A tryptophan at the end of a helix was the most distinctive residue of this site on a DUF2493 domain-containing protein from Actinomycetes. A histidine and a glycine flanked it, and a neighboring helix supplied a second tryptophan and a glutamine. The binder was a nanobody (VHH) of 112 residues. All structures and binding effects described here were computed, and none was measured.

Target sequence: MTTPRVLVTGSRTWTDTTVIRDALAKIWQWRPDTVLVTGACPRGADRLAEECWTHWGGQIEQWLADWDRHGRAAGFRRNEHMVAAGADYCLAFIHDNSRGATHCAQAAQRAGIHTVIHRNCHSSTTKD

Starting nanobody: EVQLVESGGGLVQAGGSLRLSCVASGIISDEVLQAWYRQPPGNERDWVATILDDKTKYADSVKGRFTVSRDNAKNTLYLQMNSLEPEDTATYYCWDNRNNIWGQGTLVTVSS

Computed backbone of the complex, before any changes:
């Protein structure tokens, strides 16, 4: 069996750790040997997901953007390369319609990767 | 409030076995992700094993020798340690994901 790969993309402004933790727990229940694939953003969804998964002993694979070579397009190019490398699932954590996270999630969907989108909006109040 | 209490540590000869227990007091969670870490003398804590339901993962250094398990009825996490080596000497901690809490630790000393 090949090692599963789960792509994480998300907003640099994502702060809800509980949503990320719960989503990753489902991946663990499926296959704890999953490699978590991220864009290595130093804050937001990438950072929170990496911290959570590594605390559980999970393995991560980081795809760094080459800002020196591609300038402002580096993030989008990195996202395209990440998606092209393939994944079994994509987890997206999108706050306020983040351009980078939305682009990556859409690219994953077009590539046929099963994509789960979690949205967070600044103005929402949930009635229980 | 949740508290974790480890037990079962002690002095054991290389090649021996030991079973650690971690009893959780307080609220029982339906989805319990727990882990064992260890801290060798003078070093940082290292991850050892994680369990959620029946899904486990182990550090490479302990694979095949250690087994993590959980008895939900007793709210207890176990670590069965076989074929112990002197490099396994450490204080062993259990950790609970939901509450982000640690136990006090139990010392395991493996003599050659």
């Amino acid at each position: 069996m090949t090692t599963p790969r789960v792509l994480v993309t998300g907003s640099r402004t994502w702060t809800d750790t509980t949503v990320i933790r719960d989503a990753l727990a489902k991946i663990w229940q499926w296959r704890p040997d999953t490699v978590l694939v991220t864009g290595a953003c130093p804050r937001g969804a990438d950072r929170l997901a990496e911290e959570c998964w590594t605390h559980w002993g999970g393995q991560i694979e980081q795809w760094l953007a080459d800002w020196d070579r591609h300038g402002r397009a580096a993030g989008f190019r990195r996202n395209e390369h990440m998606v092209a490398a393939g994944a079994d699932y994509c987890l997206a954590f999108i706050h306020d319609n983040s351009r980078g996270a939305t682009h990556c999630a859409q690219a994953a969907q077009r590539a046929g990767i099963h994509t789960v989108i979690h949205r967070n909006c600044h103005s929402s109040t949930t009635k229980d | 409030e949740v508290q974790l209490v480890e037990s079962g540590g002690g002095l054991v000869q290389a090649g021996g076995s030991l079973r650690l227990s971690c009893v959780a007091s307080g609220i029982i969670s339906d989805e319990v992700l727990q882990a064992w870490y260890r801290q060798p003398p003078g070093n940082e804590r290292d991850w050892v094993a994680t369990i959620l339901d029946d899904k486990t993962k182990y550090a490479d250094s302990v694979k095949g020798r250690f087994t993590v398990s959980r008895d939900n009825a007793k709210n207890t996490l176990y670590l069965q340690m076989n074929s112990l080596e002197p490099e396994d000497t450490a204080t062993y901690y259990c950790w609970d994901n939901r509450n982000n809490i640690w136990g006090q630790g139990t010392l395991v000393t493996v003599s050659s």

Numbering runs sequentially along each chain and follows no antibody scheme. In the starting model, the central tryptophan, target Trp56, was met by all three of the binder's CDR loops and by framework Trp47, while CDR2 also covered target Trp28 and Gln29. Each design was made from, and compared with, the best so far, called the incumbent.

## Design 1: L33A

Binder Leu33, in CDR1, rested against target Trp56, and L33A trimmed it to a methyl group. The modeled complex suggested that the mutation greatly loosened binding. No reliable pose emerged, probably because alanine offered too little nonpolar surface to cover the indole ring.

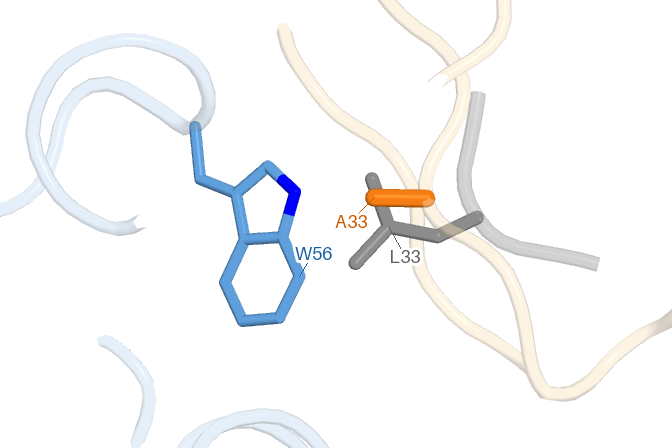
L33A beside target Trp56, with the old side chain in gray, the new one in orange and target residues in blue. Dashes in these pictures mark polar contacts in a single prediction; the text follows the consensus of the predictions, so the two can differ.

## Design 2: T50P

Binder Thr50, in CDR2, touched target Trp28 and Trp56 and hydrogen-bonded to the Trp56 backbone. T50P replaced it with proline. This amounted to a major downgrade in predicted binding, and the complex could not be modeled with confidence. Proline has no hydroxyl to make such a bond and may also have distorted the strand.

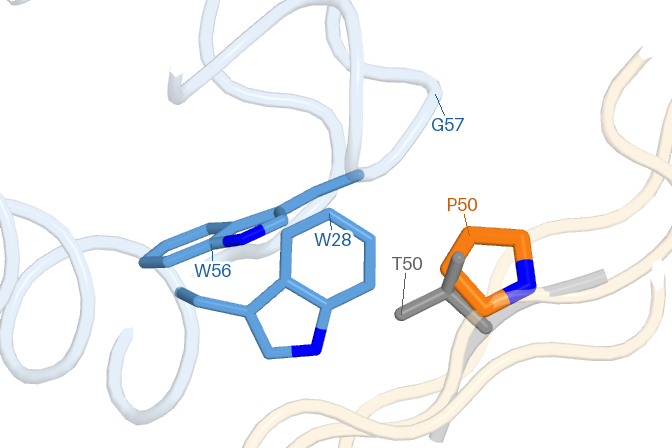
T50P, overlaid on the earlier pose, with target Trp28, Trp56 and Gly57.

## Design 3: T50G

T50G removed the threonine side chain from its place against the two target tryptophans. The binder with glycine was predicted to underperform the incumbent by a wide margin. Its placement was uncertain, plausibly because both the hydroxyl and the methyl group were gone, leaving a gap.

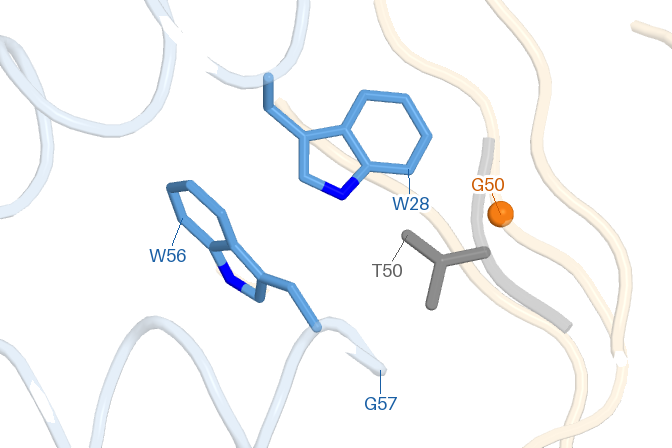
T50G near target Trp28, Trp56 and Gly57.

## Design 4: K55D

Binder Lys55, also in CDR2, lay along target Gln29 and Pro32 and hydrogen-bonded to Trp28 through its own backbone. K55D shortened the side chain and reversed its charge. The mutation sharply weakened predicted binding, leaving no dependable pose. Aspartate lacks the methylene chain that probably made those contacts, and its charge may have been unwelcome near target Asp33.

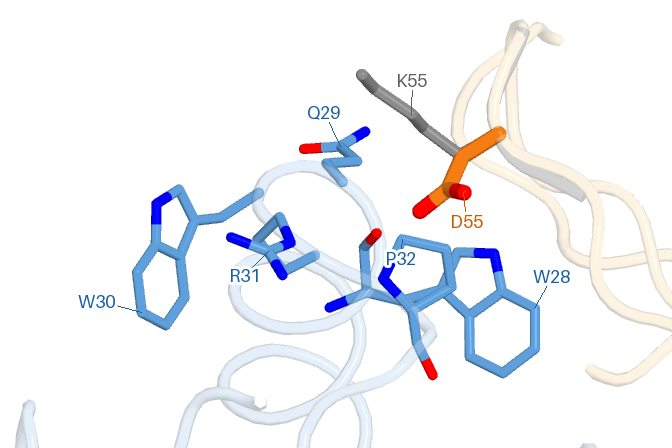
K55D, overlaid on the earlier pose, with target Trp28, Gln29 and Pro32.

## Design 5: K55L

K55L offered target Gln29 and Pro32 a branched hydrocarbon in place of the lysine. Predicted binding was severely impaired, and the model settled on no clear arrangement. Nonpolar surface alone was apparently insufficient, which suggested that lysine's reach, flexibility or charge mattered.

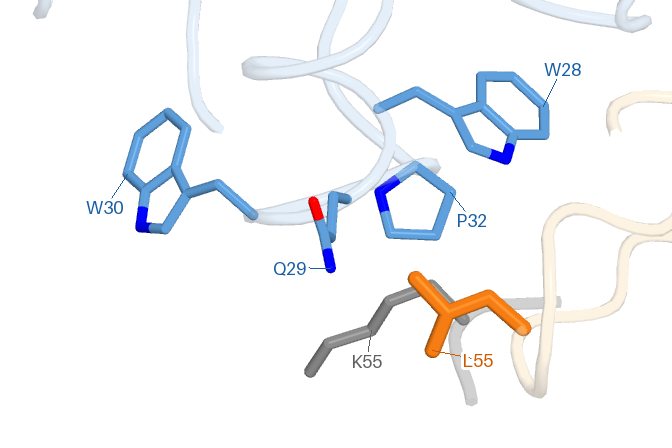
K55L beside target Trp28, Gln29 and Pro32.

## Design 6: L52K

Binder Leu52, in CDR2, nestled against Ala25, Trp28 and Gln29 on a target helix. L52K put a positively charged residue there. The modeled complex suggested much looser binding than the incumbent's, with no trustworthy pose. Burying an ammonium group against this largely nonpolar patch would probably have been costly.

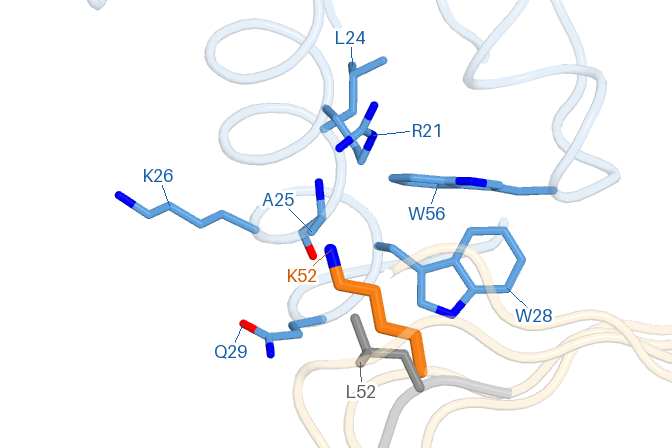
L52K, overlaid on the earlier pose, with target Ala25, Trp28 and Gln29 among the surrounding residues.

## Design 7: N97S

Binder Asn97, in CDR3, both touched target Trp56 and hydrogen-bonded to it. N97S substituted a shorter polar side chain. This counted as a steep downgrade in predicted binding, and the docking became unreliable. Serine can form hydrogen bonds, but it may have been too short to reach the target.

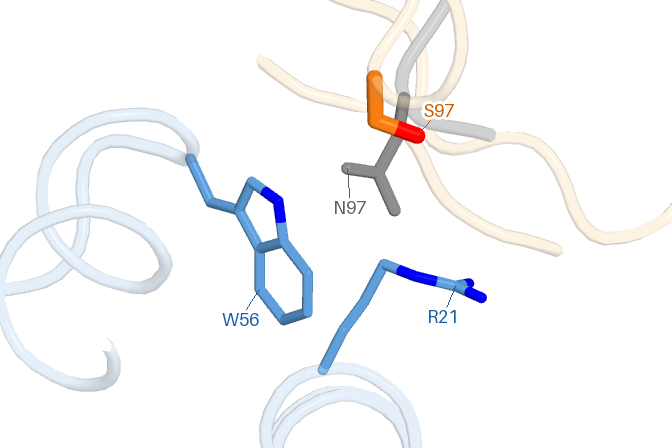
N97S near target Arg21 and Trp56.

## Design 8: K55W

K55W placed a large aromatic ring where the binder's lysine met target Gln29 and Pro32. The resulting binder was predicted to fall far behind the incumbent and had no well-defined pose. Although tryptophan often stacks well on proline, this edge of the site seemed to prefer a slender, flexible, positively charged side chain.

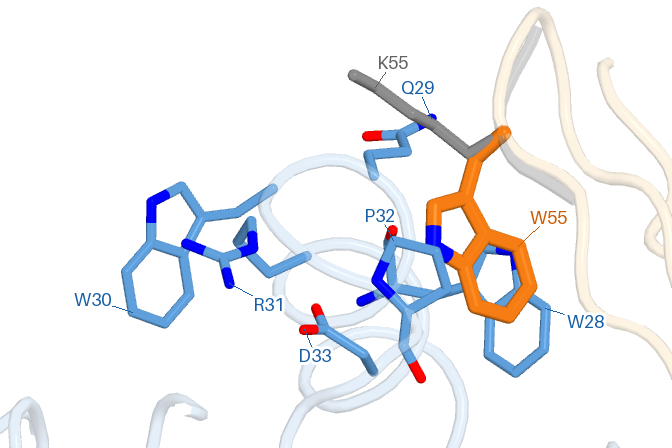
K55W, overlaid on the earlier pose, with target Trp28, Gln29, Pro32 and Asp33.

## Design 9: T50L

T50L exchanged the binder's threonine, with its hydrogen bond to the target Trp56 backbone, for a larger, wholly nonpolar residue. The mutation greatly weakened predicted binding, and no credible complex was obtained. Leucine might have suited the neighboring tryptophans chemically, but it probably crowded them and left the backbone without its polar partner.

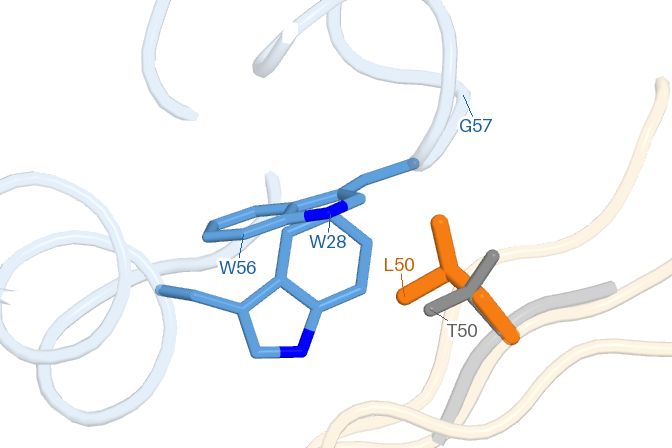
T50L, overlaid on the earlier pose, with target Trp28, Trp56 and Gly57.

## Design 10: L52E

L52E brought a negative charge to the binder position facing target Ala25, Trp28 and Gln29. Predicted binding was badly impaired, and the pose was left unresolved. Since either charge fared poorly here, the likeliest explanation was a need for leucine's nonpolar surface.

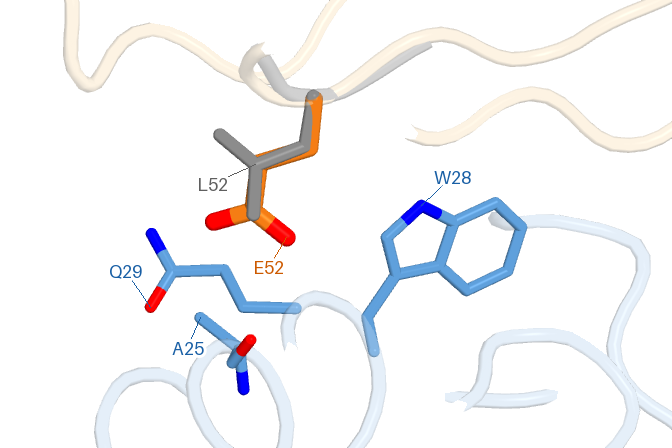
L52E, overlaid on the earlier pose, with target Ala25, Trp28 and Gln29.

## Design 11: L33P

L33P replaced the CDR1 leucine that leaned on target Trp56 with proline. The modeled complex suggested tighter binding, and this design became the incumbent. Pro33 touched target Ala25 and Trp28 as well as Trp56. Binder Val32 gained contact with target Arg21 and Ala25, and binder Arg98 with Arg21. In exchange, binder Lys57 left target Pro32, and binder Asn97 lost its hydrogen bond to Trp56. Proline probably supplied more surface than alanine while restraining the loop.

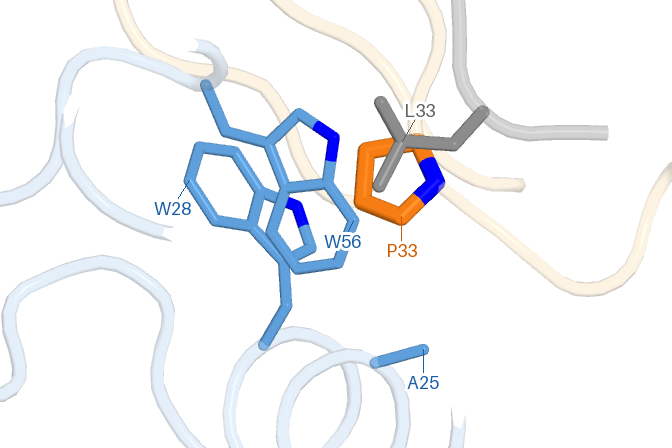
L33P with target Ala25, Trp28 and Trp56.

## Design 12: A35R

Binder Ala35, at the end of CDR1, only grazed target His55. A35R introduced a long, charged side chain there. It ranked as a large downgrade in predicted binding and gave no convincing pose. Alanine's slight contact did not necessarily mean spare room, and arginine probably could not fit beneath the target helix.

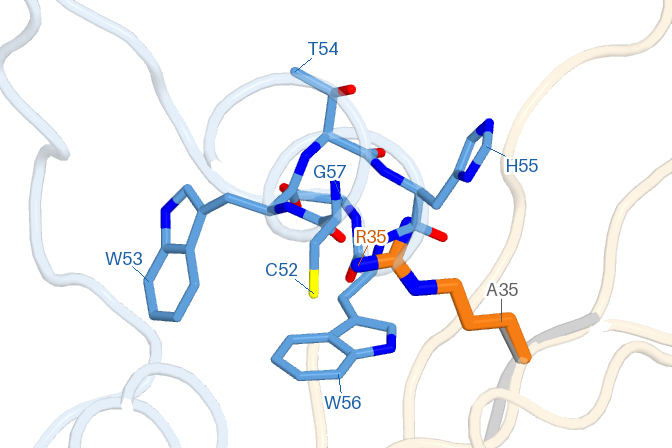
A35R, overlaid on the earlier pose, with the target stretch from Cys52 to Gly57.

## Design 13: N97D

In the incumbent, binder Asn97 lay against target Arg21 and Trp56. N97D converted its amide to a carboxylate. The binder with aspartate was predicted to outbind the incumbent and replaced it, carrying L33P along. Asp97 formed a salt bridge with Arg21. Elsewhere, binder Leu52 picked up contact with target Ala25, while binder Tyr37 lost its packing against His55 and binder Arg98 left Arg21. Unlike serine, aspartate kept asparagine's reach, and its complementary charge probably explained the gain.

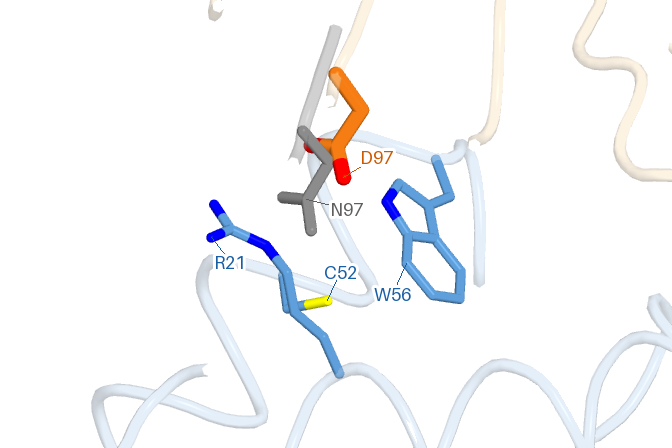
N97D with target Arg21, Cys52 and Trp56.

## Design 14: T50E

Binder Thr50 still touched both target tryptophans and bonded to the Trp56 backbone when T50E made it a glutamate. The mutation drastically weakened predicted binding, and the binder found no secure placement. A long carboxylate would be hard to bury and could not donate a hydrogen bond. Every replacement tried was consistent with a need for threonine's compact shape and hydroxyl.

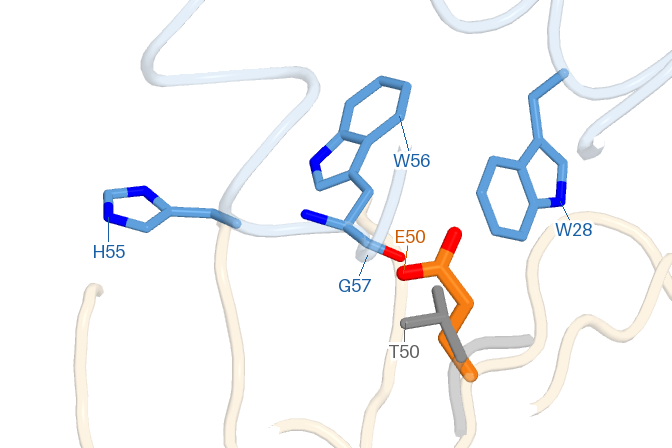
T50E, overlaid on the earlier pose, with target Trp28, His55, Trp56 and Gly57.

## Design 15: E31P

Binder Glu31, in CDR1, had hydrogen-bonded to target Gln29 at the start but had no persistent target contact in the incumbent. E31P changed it to proline. Predicted binding was improved, and the new incumbent carried E31P with L33P and N97D. Pro31 made no lasting contact either, so the contacts did not explain the gain. A stiffer loop was one possibility.

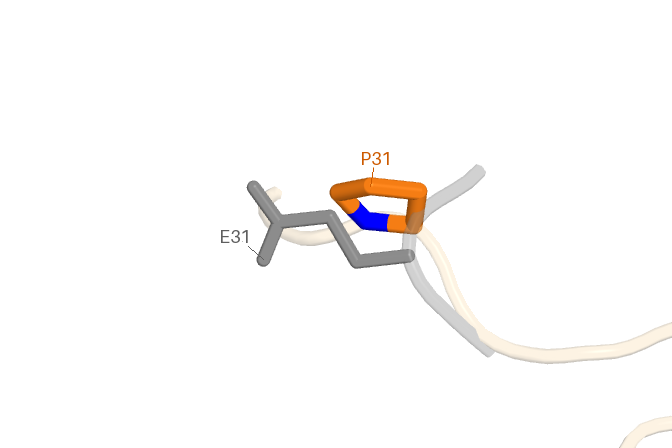
E31P, with no target residue close enough to be drawn.

## Design 16: V32I

Binder Val32, between the two CDR1 prolines, no longer touched the target consistently. V32I lengthened it by one carbon. The modeled complex suggested essentially unchanged binding, so the incumbent stayed. Ile32 was equally detached, and the similar side chain probably made little difference to the loop.

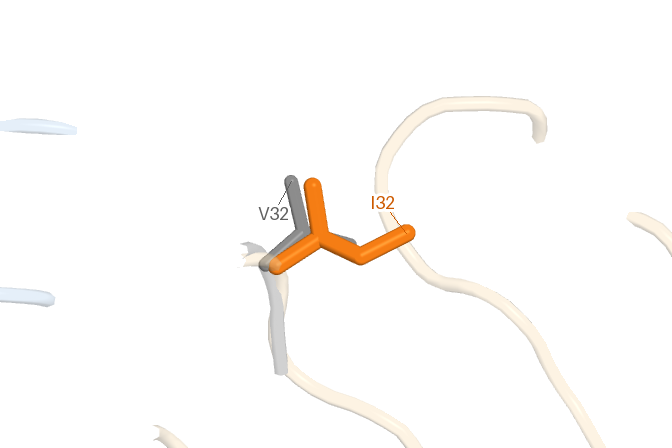
V32I, with no target residue near enough to appear.

## Design 17: P33K

Binder Pro33 sat against target Trp56 in the incumbent, and P33K replaced its ring with a flexible, charged chain. This was a heavy downgrade in predicted binding, with no reliable model of the complex. Lysine probably freed the loop and brought positive charge close to target Arg21. With alanine also disfavored, the position seemed to need a medium-sized nonpolar residue.

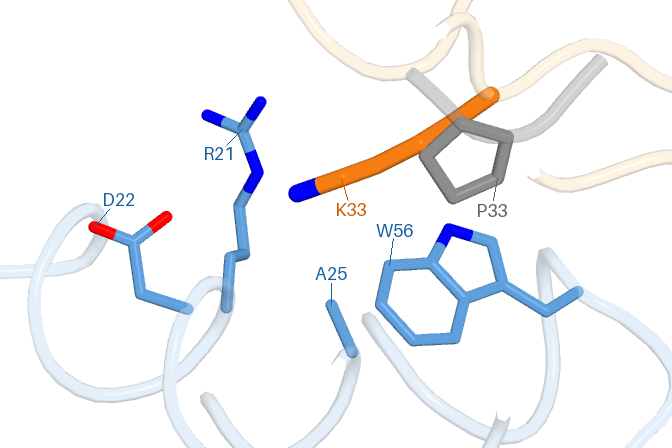
P33K with target Arg21, Asp22, Ala25 and Trp56.

## Design 18: D30S

Binder Asp30, in CDR1, had no stable contact with the target, and D30S removed its charge. The binder with serine roughly matched the incumbent in predicted binding, and the mutation was not kept. Ser30 also stayed clear of the target, which probably accounted for the indifference.

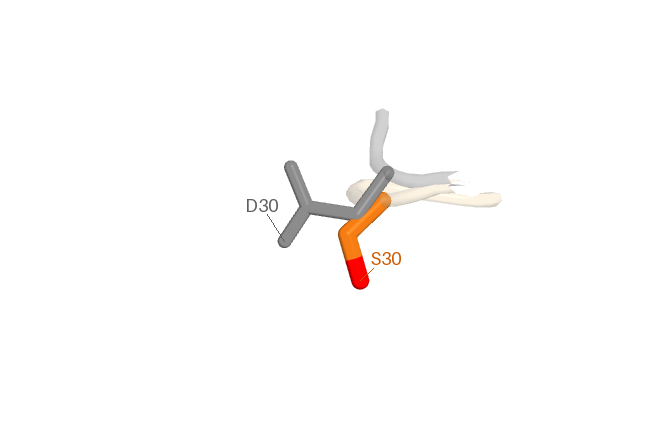
D30S, with no target residue within drawing distance.

## What the target favored

The best design overall was Design 15, combining E31P, L33P and N97D. It was predicted to bind far better than the starting nanobody, and its interface was modeled with confidence.

Final nanobody: EVQLVESGGGLVQAGGSLRLSCVASGIISDPVPQAWYRQPPGNERDWVATILDDKTKYADSVKGRFTVSRDNAKNTLYLQMNSLEPEDTATYYCWDDRNNIWGQGTLVTVSS

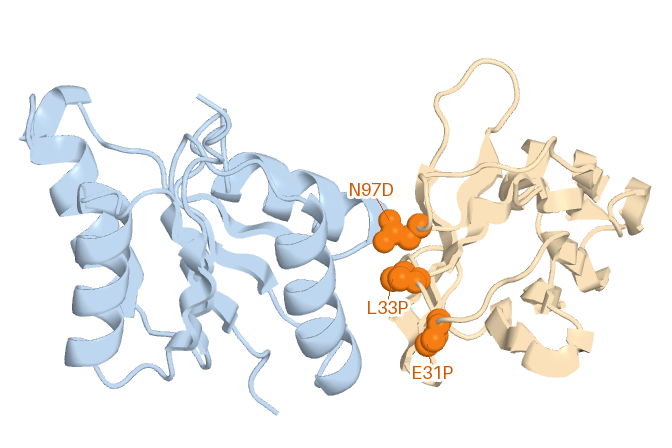
The final complex, with the target in pale blue, the binder in pale orange and the side chains that differ from the start as orange spheres.

The predictions favored a close, largely nonpolar fit around target Trp56 and Trp28. On the binder, this meant proline at position 33, a small hydroxyl-bearing threonine at 50 and a hydrophobic leucine at 52. Charge was favored at the margins, where Asp97 paired with target Arg21 and the long, flexible Lys55 lay along Gln29 and Pro32. Proline at 31 helped without steady contact, while positions 30 and 32 tolerated the modest changes tried.

Other binder residues supported the modeled interface but were never varied. Trp47 and Trp95 lay against target Trp56, and Asp53 hydrogen-bonded to Gln29. Tyr37, Trp47 and Lys57 bonded to the backbone of target His55, Trp56 and Gly57, respectively.

The predictions argued against replacing binder Thr50 or Lys55, putting either charge at 52, placing lysine at 33 or a bulky arginine at 35, and shrinking 33 to alanine or 97 to serine.